# A nanobody against a Bacillus GntR family protein

The target was a bacterial regulatory protein of the GntR family, from Bacillus.

Target sequence: MTYFKAVIDDTHHITKPIDKLIYTILYAGISNDTNSLSPSVSEIAMKARCSERTVRRALRTLQTLNLIDIKPRFDDYGQSTNLYTLLPIPTHFINGVTNGNEDSKEDVA

Starting nanobody, numbered sequentially along the chain: QVQLQESGGGLVQAGSSLRLACAATGSTSNLNIMGWYRQAPGKQRGMVAIIVDYGDTFYADSVKGRFTISRDNAKNTVYLQMNSLKPEDTATYYCHARSQFFPVDDEPSEQYWGQGTQVTVSS

Co-folded model of the target and the binder:
Amino acid sequence: MTYFKAVIDDTHHITKPIDKLIYTILYAGISNDTNSLSPSVSEIAMKARCSERTVRRALRTLQTLNLIDIKPRFDDYGQSTNLYTLLPIPTHFINGVTNGNEDSKEDVA
Amino acid sequence: QVQLQESGGGLVQAGSSLRLACAATGSTSNLNIMGWYRQAPGKQRGMVAIIVDYGDTFYADSVKGRFTISRDNAKNTVYLQMNSLKPEDTATYYCHARSQFFPVDDEPSEQYWGQGTQVTVSS
């Protein structure tokens, strides 16, 4: 059960292709056991070939879907880049097909 | 349109305590990050303490264990309890609030500053 495959295969929750791409960029950037990384918005935008505004909107969408967590980080001078953690895929995300078979009453034509 | 009003500053002796308050008024429903910064004459402004809407807190190393930030969401008020004050804590303390989680360099809009309150710690 990989987080990457569940996001790529989703046909119900992620409506914009760029949001899948940005998730993939985060996934590909993981280099530790914590499933987390701290790229700048500018770095993500460069890799996704889109505007920083688009990246911020996409990250918020992924957060709202419970696919990532966004935590601010701070240093002595103020806020630094955020920490992004890839979360376990919500069950309703991968169960869109599985839970969509609720007794099959509407499957009978 | 958020206004921040600080209170609680003053002149105290080293080792004393003070409690700063920052009341937010206006369009306050989305203030996700609030906190305190300070600036002494001739120094750059530095972060002191931050609280996020879900409760996590962050402190500068120089104040850890002595200062505590808290937030009353019903009153949209952030408090800074400052214990064991030292002369090096002397500064103007500024309340800061944001409606976004992204750093100011990434999203410069929707941040707000108070006018500052003076804290002076004498030996």
């Amino acid at each position: 059960m990989t987080y990457f495959k569940a996001v790529i295969d989703d046909t119900h929750h992620i409506t914009k292709p760029i949001d899948k791409l940005i998730y993939t960029i985060l996934y590909a950037g993981i280099s530790n056991d914590t499933n987390s990384l701290s790229p700048s918005v500018s770095e993500i935008a460069m890799k996704a070939r889109c505007s920083e505004r688009t990246v911020r909107r996409a990250l918020r969408t992924l957060q709202t879907l419970n696919l990532i967590d966004i935590k601010p980080r701070f240093d002595d001078y103020g806020q630094s880049t955020n920490l992004y953690t890839l979360l376990p895929i919500p069950t309703h995300f991968i169960n869109g097909v599985t839970n969509g078979n609720e007794d099959s009453k509407e499957d009978v034509a | 349109q958020v206004q921040l009003q600080e209170s609680g500053g003053g002149l105290v002796q080293a080792g004393s305590s003070l409690r700063l308050a920052c009341a937010a008024t206006g369009s306050t429903s989305n203030l996700n990050i609030m906190g305190w910064y300070r600036q002494a004459p001739g120094k750059q402004r530095g972060m002191v303490a931050i609280i996020v809407d879900y409760g996590d807190t962050f402190y500068a190393d120089s104040v850890k264990g002595r200062f505590t930030i808290s937030r009353d969401n019903a009153k949209n008020t952030v408090y800074l309890q400052m214990n064991s004050l030292k002369p090096e804590d002397t500064a103007t303390y500024y309340c800061h609030a944001r409606s976004q989680f992204f750093p100011v360099d990434d999203e410069p809009s929707e941040q707000y500053w108070g006018q500052g309150t003076q804290v002076t710690v004498s030996s």

All structures and binding effects here were computed, and only experiments could confirm them.

## CDR3 and the target's Arg60 and Gln79

Bearing Asn32Arg, Asp56Pro and Pro103Trp, the binder was predicted to bind less strongly than the starting design, which remained the baseline. Binder Pro103 had rested on target Gln79, while Asn32 and Asp56 only grazed the target's Arg60 and Lys71. The mutant could not be placed with confidence, so its contacts offered no explanation. Removing one proline and adding another may have altered the loop shapes.

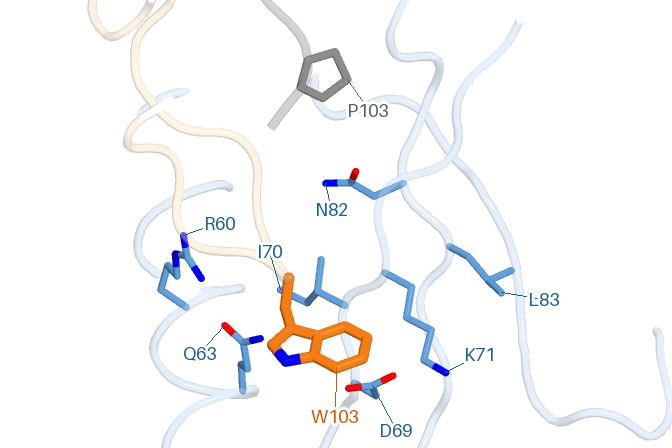
Pro103Trp overlaid on the earlier pose near target Arg60, Gln63 and Ile70, with the old side chain gray, the new one orange and target residues blue. Each close-up shows one of several predicted models, with close polar atoms joined by dashes; the discussion ignores those that don't recur across predictions.

The modelled interaction between the target and the Phe58His, Phe101Arg mutant suffered, and the baseline stood. Binder Phe58 had lain against target Phe74, and Phe101 against Arg60, with its backbone hydrogen-bonded to Gln79. No reliable pose remained. An arginine at 101 could have been repelled by the target's Arg60.

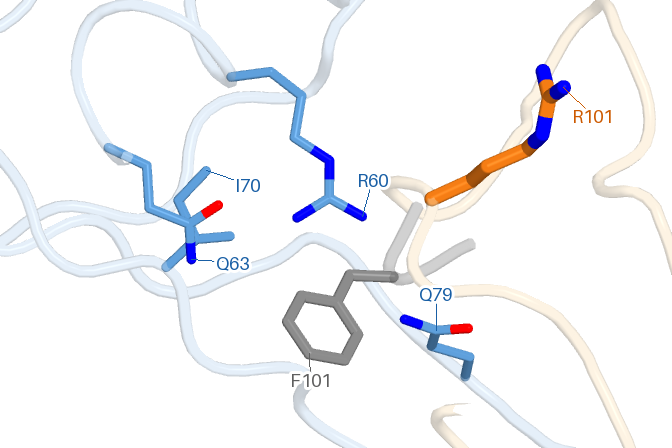
Phe101Arg overlaid on the earlier pose, with target Arg60, Gln63, Ile70 and Gln79.

Taken together, Phe58His and Phe102Arg appeared to favor binding in the prediction, and this mutant became the baseline. Binder His58 kept a ring against target Phe74. Where Phe102 had touched the target's Val41, Arg56 and Leu59, Arg102 lay along Gln79 and Ser80, a polar loop that plausibly suited it.

The pose shifted as well. Binder Gln100 gained hydrogen bonds to target Gln63 and Gln79 and contact with Ile70, while Phe101 now sat against Arg56, Leu59 and Ile70. Binder Tyr37 left target Gly78, and the backbone hydrogen bonds from Met47 to target Asp76 and from Phe101 to target Gln79 disappeared. Since the previous mutant also carried Phe58His, the arginine's position seemed to decide between them.

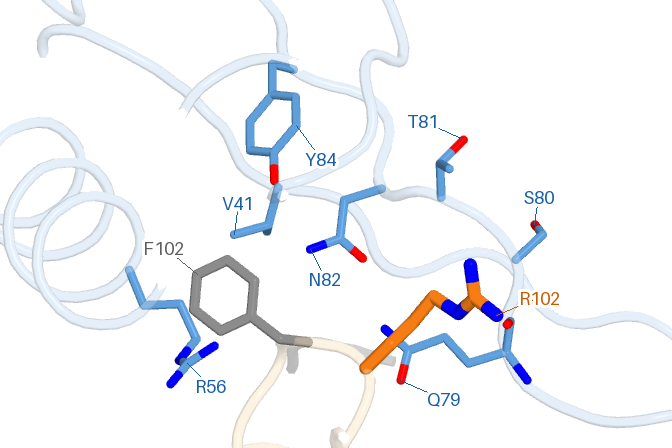
Phe102Arg with target Val41, Arg56, Gln79 and Ser80.

## The helix face and the Pro72–Phe74 patch

With Asn30Pro, Ile33Leu and Asp56Gly, the binder was predicted to bind far less strongly, and the edits were dropped. Binder Asn30 had touched target Arg60, Ile33 had covered Pro72 and Phe74, and Asp56 had only brushed Lys71. The new pose was uncertain. Leucine branches differently from isoleucine, and proline and glycine change backbone flexibility, so any of the edits could have been responsible.

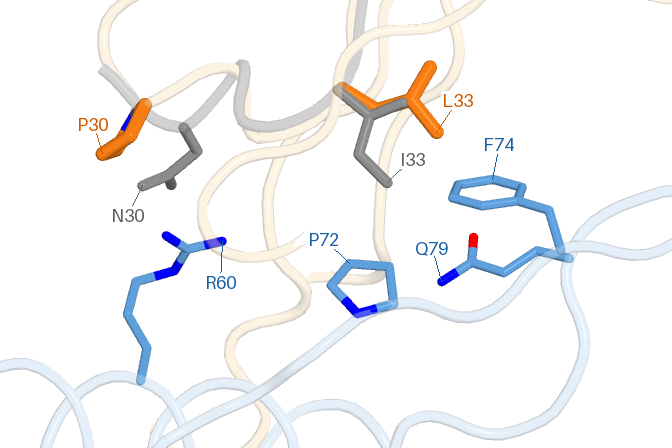
Ile33Leu and Asn30Pro overlaid on the earlier pose, with target Arg60, Pro72, Phe74 and Gln79.

The predicted interaction with the Gln100Asn, Phe101Pro, Arg102Tyr mutant suffered badly, leaving the baseline unchanged. These edits replaced the middle of the CDR3 contact surface, and no dependable pose emerged. Asparagine may have been too short to reach target Gln63. Proline lacks both the ring that had met the target's Leu59 and Ile70 and a backbone NH for hydrogen bonding.

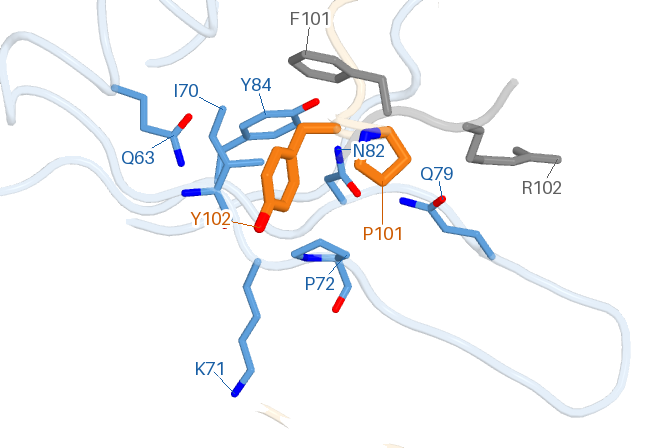
Phe101Pro and Arg102Tyr overlaid on the earlier pose, with target Gln63, Ile70, Gln79 and Asn82.

As a set, Phe101Glu, Arg102Phe and Pro103Tyr were computed to disfavor binding strongly and were not kept. Binder Pro103 had hardly met target Gln79, but its neighbors had been closely engaged, and the mutant's placement was unresolved. Glutamate might seem a good partner for target Arg56, yet Phe101 had also touched the target's Leu59 and Ile70, where burying a charge would probably be costly.

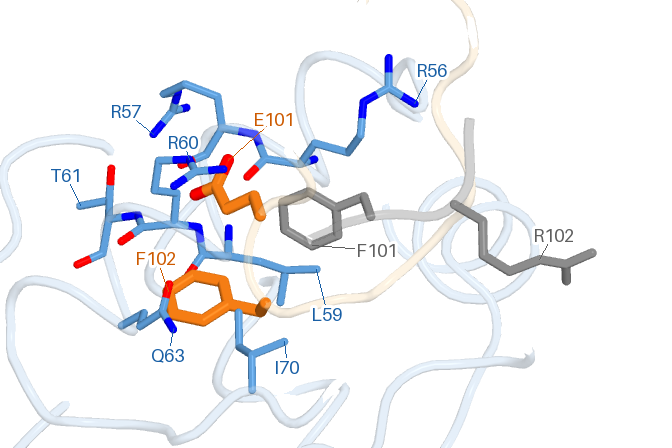
Phe101Glu and Arg102Phe overlaid on the earlier pose, with target Arg56, Leu59, Arg60 and Ile70.

Carrying Asn32Leu, Tyr54Phe and Arg102Phe, the binder was expected to bind much less strongly, so the baseline held. Binder Asn32 had hydrogen-bonded to target Arg60, which a leucine side chain cannot do, and Tyr54 had leaned on target Pro72. No trustworthy pose was found. Restoring the original Phe102 may also have worked against the shifted arrangement.

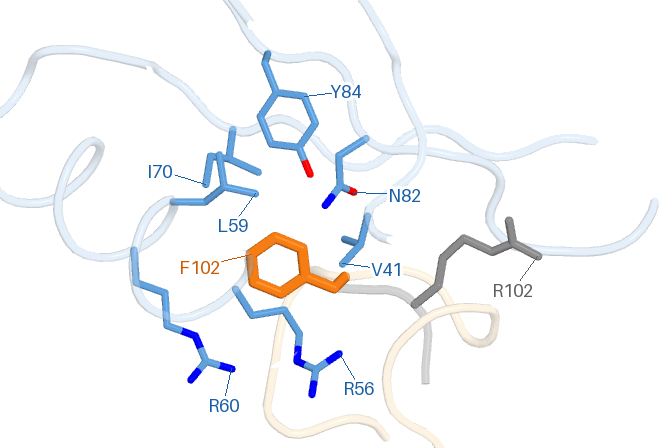
Arg102Phe with target Val41, Arg56, Leu59 and Ile70.

The computed interaction with the Ile33Ala, Tyr54Ala, Phe101Leu mutant suffered greatly, and it was set aside. Each edit shrank a side chain at the interface: binder Ile33 and Tyr54 at target Pro72, and Phe101 at the target's Leu59 and Ile70. The pose became indefinite, plausibly because too little nonpolar surface remained to fill these sites.

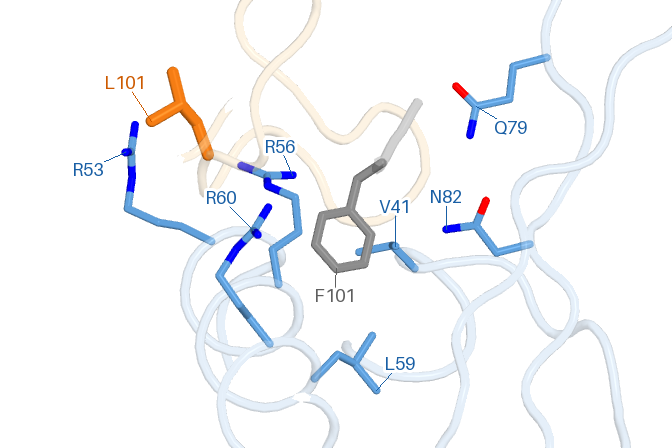
Phe101Leu overlaid on the earlier pose, with target Val41, Arg56, Leu59 and Arg60.

In combination, Ser99Asn, Phe101Met and Glu107Thr appeared to disfavor predicted binding heavily and were discarded. Binder Ser99 had only skimmed target Arg60, but Glu107 had formed a salt bridge with target Arg53 that threonine could not replace. Methionine kept position 101 hydrophobic without its flat ring. With no convincing pose, these losses could not be weighed separately.

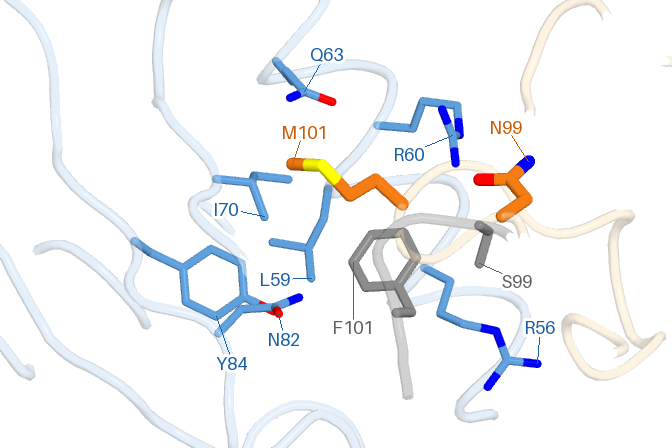
Phe101Met and Ser99Asn overlaid on the earlier pose, with target Arg56, Leu59, Arg60 and Ile70.

## The target's loop from Pro72 to Gln79

Bearing Ile50Val, Asp56Lys and Arg98His, the binder was predicted to bind more strongly, and it became the baseline. Binder Val50 kept contact with target Phe74. Lys56 hydrogen-bonded to the backbone of target Pro72, whereas Asp56 had only grazed Lys71, and binder Met47 came to rest on target Asp76. Meanwhile, His98 barely reached target Gln79, to which Arg98 had hydrogen-bonded. Lysine's reach and ability to donate a hydrogen bond may have helped, but no edit was tested alone.

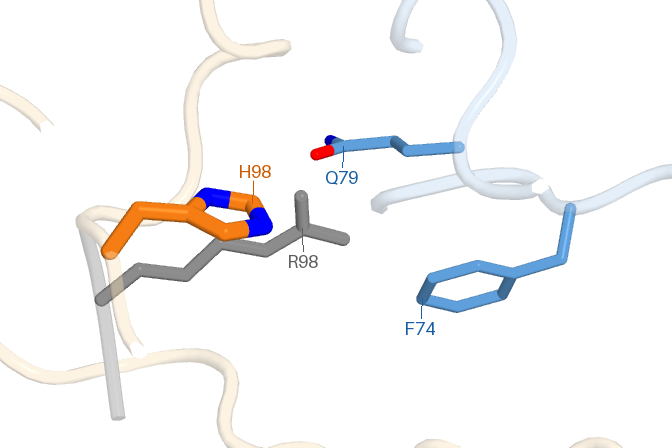
Arg98His with target Phe74 and Gln79.

The modelled interaction with the His98Lys, Phe101Pro mutant suffered severely, and the baseline stayed. No clear pose survived. Binder His98 had scarcely touched target Gln79, whereas Phe101 had nestled against the target's Arg56, Leu59 and Ile70, making the proline the likelier cause.

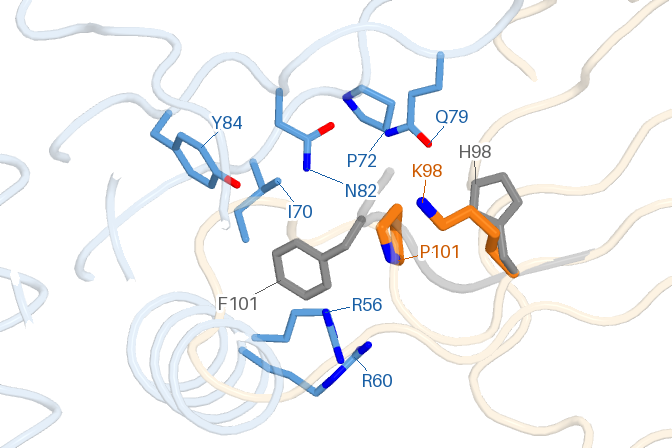
Phe101Pro and His98Lys overlaid on the earlier pose, with target Arg56, Ile70 and Gln79.

Taken together, Asn30Gly, Val50Ile and Phe101Pro were predicted to disfavor binding sharply and were not carried forward. The pose was again in doubt. Binder Asn30 had no lasting contact by this stage, and isoleucine at 50 had already been accommodated against target Phe74. Suspicion therefore fell once more on the loss of Phe101.

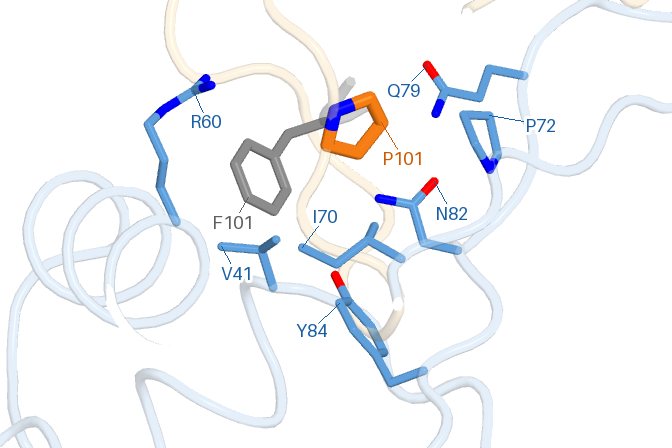
Phe101Pro overlaid on the earlier pose, with target Val41, Arg60, Ile70 and Gln79.

With Ile33Met, His98Lys and Pro103Phe, the binder was computed to bind far less strongly, so the baseline was retained. Binder His98 and Pro103 had been marginal contacts with target Gln79, while Ile33 had sat on Pro72 and Phe74. The mutant had no settled placement. Methionine may have fitted that patch poorly, or CDR3 may have needed proline's stiffness.

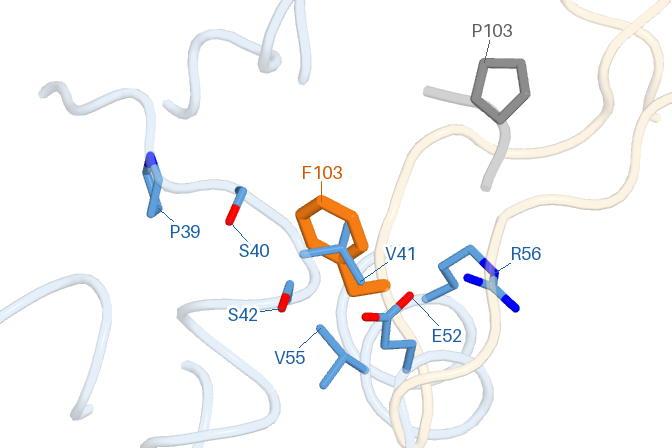
Pro103Phe overlaid on the earlier pose, with target Ser40, Val41, Glu52 and Arg56.

The predicted interaction with the Asn32Asp, Ile33Met mutant suffered greatly, and both edits were dropped. Binder Asn32 now only brushed target Arg60, and aspartate could in principle have paired with it, but no credible pose resulted. Trading the compact, branched Ile33 for a flexible chain may again have disturbed contact with target Pro72 and Phe74.

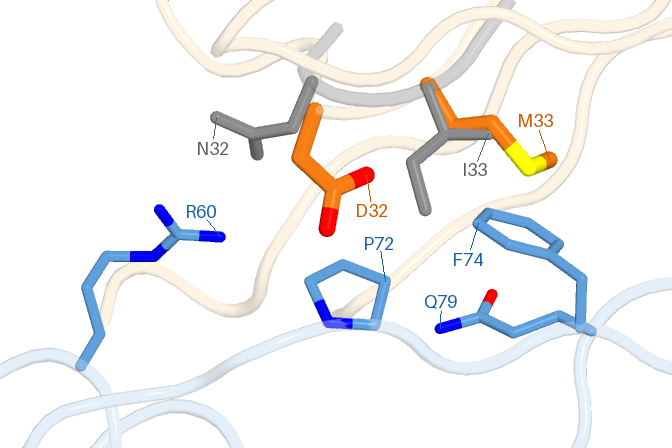
Ile33Met and Asn32Asp overlaid on the earlier pose, with target Arg60, Pro72 and Phe74.

## The charged helix and the neighboring loop

As a group, Val50Leu, Val104Asn and Pro108Asp appeared to favor predicted binding strongly, and this mutant became the baseline. Binder Leu50 kept target Phe74 and also reached Gly78. Val104 had only skirted the target's Glu52 and Arg56, whereas Asn104 hydrogen-bonded to Glu52. Pro108 had lacked a steady partner, but Asp108 formed a salt bridge with target Arg53 and a backbone hydrogen bond to Arg56.

Elsewhere, binder Ile33 and His98 settled against target Gln79, and Met47 against Tyr77, although Lys56 lost its hydrogen bond to target Pro72. Polar groups on the charged helix and fuller packing on the loop were both plausible contributors, and their shares could not be separated.

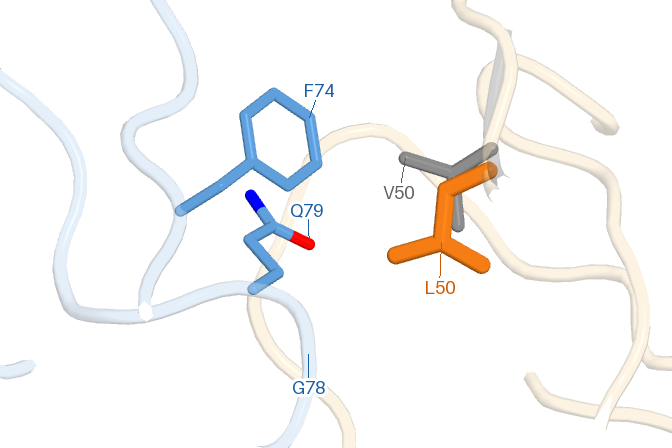
Val50Leu with target Phe74, Gly78 and Gln79.

Carrying Ile33Met, Arg102Tyr and Glu110Pro, the binder was expected to bind much less strongly, and the baseline stood. Binder Ile33 had touched target Pro72, Phe74 and Gln79, and Arg102 had run along Gln79 and Ser80. Glu110 had rested on target Arg56 and formed a salt bridge with Arg60, a pairing impossible for proline. All these sites changed at once, and no firm pose remained.

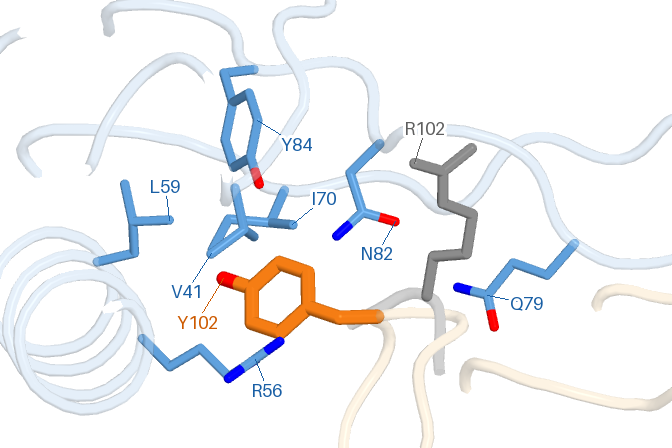
Arg102Tyr with target Val41, Arg56, Leu59 and Gln79.

The computed interaction with the His58Lys, Phe101Val, Asn104Arg mutant suffered badly, so it was not adopted. Binder His58 had lain on target Phe74 and hydrogen-bonded to the backbone of Asp75, while Phe101 had spanned the target's Arg56, Leu59, Arg60 and Ile70. Both rings were lost, and the pose was unreliable. Arg104 might have paired with target Glu52, as Asn104 had, but it also brought positive charge near the target's Arg53 and Arg56.

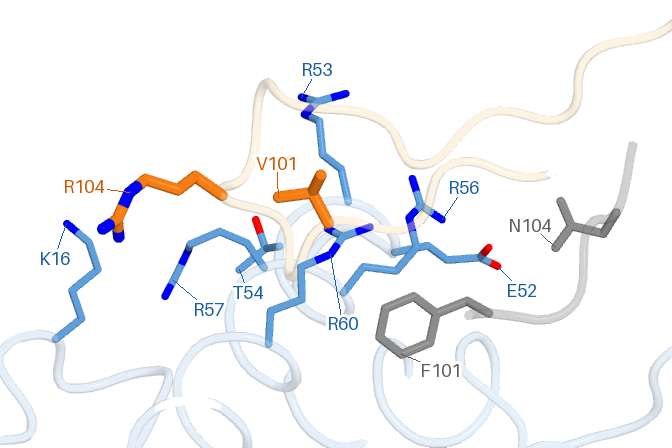
Phe101Val and Asn104Arg overlaid on the earlier pose, with target Glu52, Arg53, Arg56 and Arg60.

Taken together, Tyr54Val, Arg102Lys and Asp106Ser appeared roughly binding-neutral in the prediction, and the baseline was kept. Binder Lys102 reproduced arginine's contacts with target Gln79 and Ser80, including the backbone hydrogen bond. Val54 gave up only a faint touch on target Pro72, and Ser106 removed a negative charge near target Glu52. Binder Phe101 gained target Val41, while Met47 lost target Asp76. These changes may have been minor or may have cancelled out.

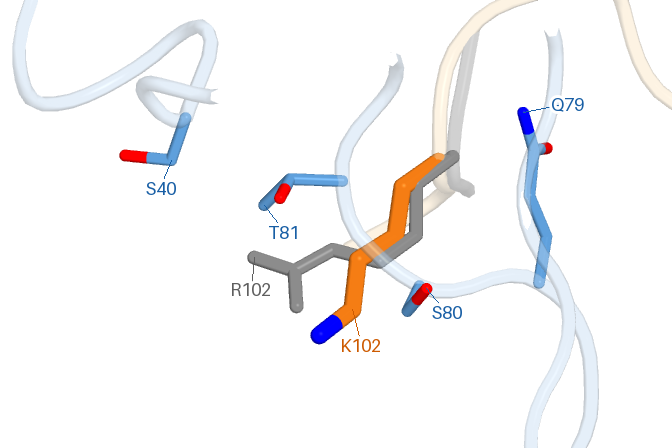
Arg102Lys with target Ser40, Gln79, Ser80 and Thr81.

## The whole interface

The best design carried Ile50Leu, Asp56Lys, Phe58His, Arg98His, Phe102Arg, Val104Asn and Pro108Asp. It was predicted to bind far more strongly than the starting nanobody, with a confidently modelled interface.

Final sequence: QVQLQESGGGLVQAGSSLRLACAATGSTSNLNIMGWYRQAPGKQRGMVALIVDYGKTHYADSVKGRFTISRDNAKNTVYLQMNSLKPEDTATYYCHAHSQFRPNDDEDSEQYWGQGTQVTVSS

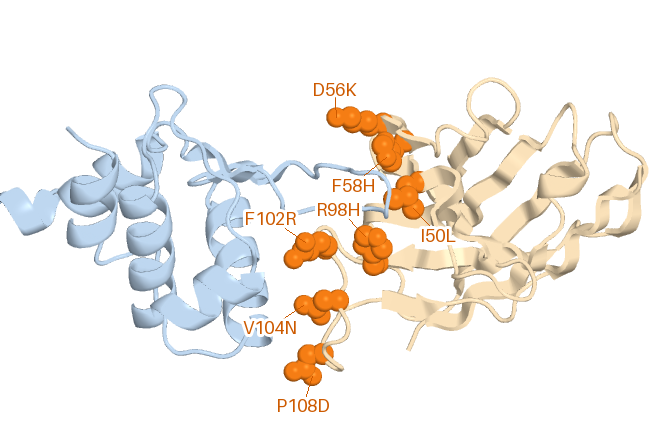
The final complex, with the target pale blue, the binder pale orange and side chains that differ from the start as orange spheres.

The predictions favored a CDR3 built around Phe101, its ring against the target's Leu59 and Ile70 and flanked by Arg56 and Arg60. Beside it, they favored Gln100, reaching target Gln63 and bonding through its backbone to Gln79 and Asn82, and a long basic side chain at 102, arginine or lysine, along target Gln79 and Ser80.

On the charged helix, the favored design offered a hydrogen-bond donor at 104 for target Glu52 and acidic side chains at 108 and 110 for target Arg53 and Arg60. Around target Pro72 and Phe74, it offered the aliphatic Ile33, Leu50 and Val52, with His58 supplying both a ring and a hydrogen bond, and Met47 covering target Asp76 and Tyr77.

The predictions argued most consistently against replacing binder Phe101 or Ile33. They also cautioned against replacing Pro103 with an aromatic residue or returning one to position 102 once the pose had shifted. Every such edit came with others, so these warnings rest on recurring patterns rather than isolated tests.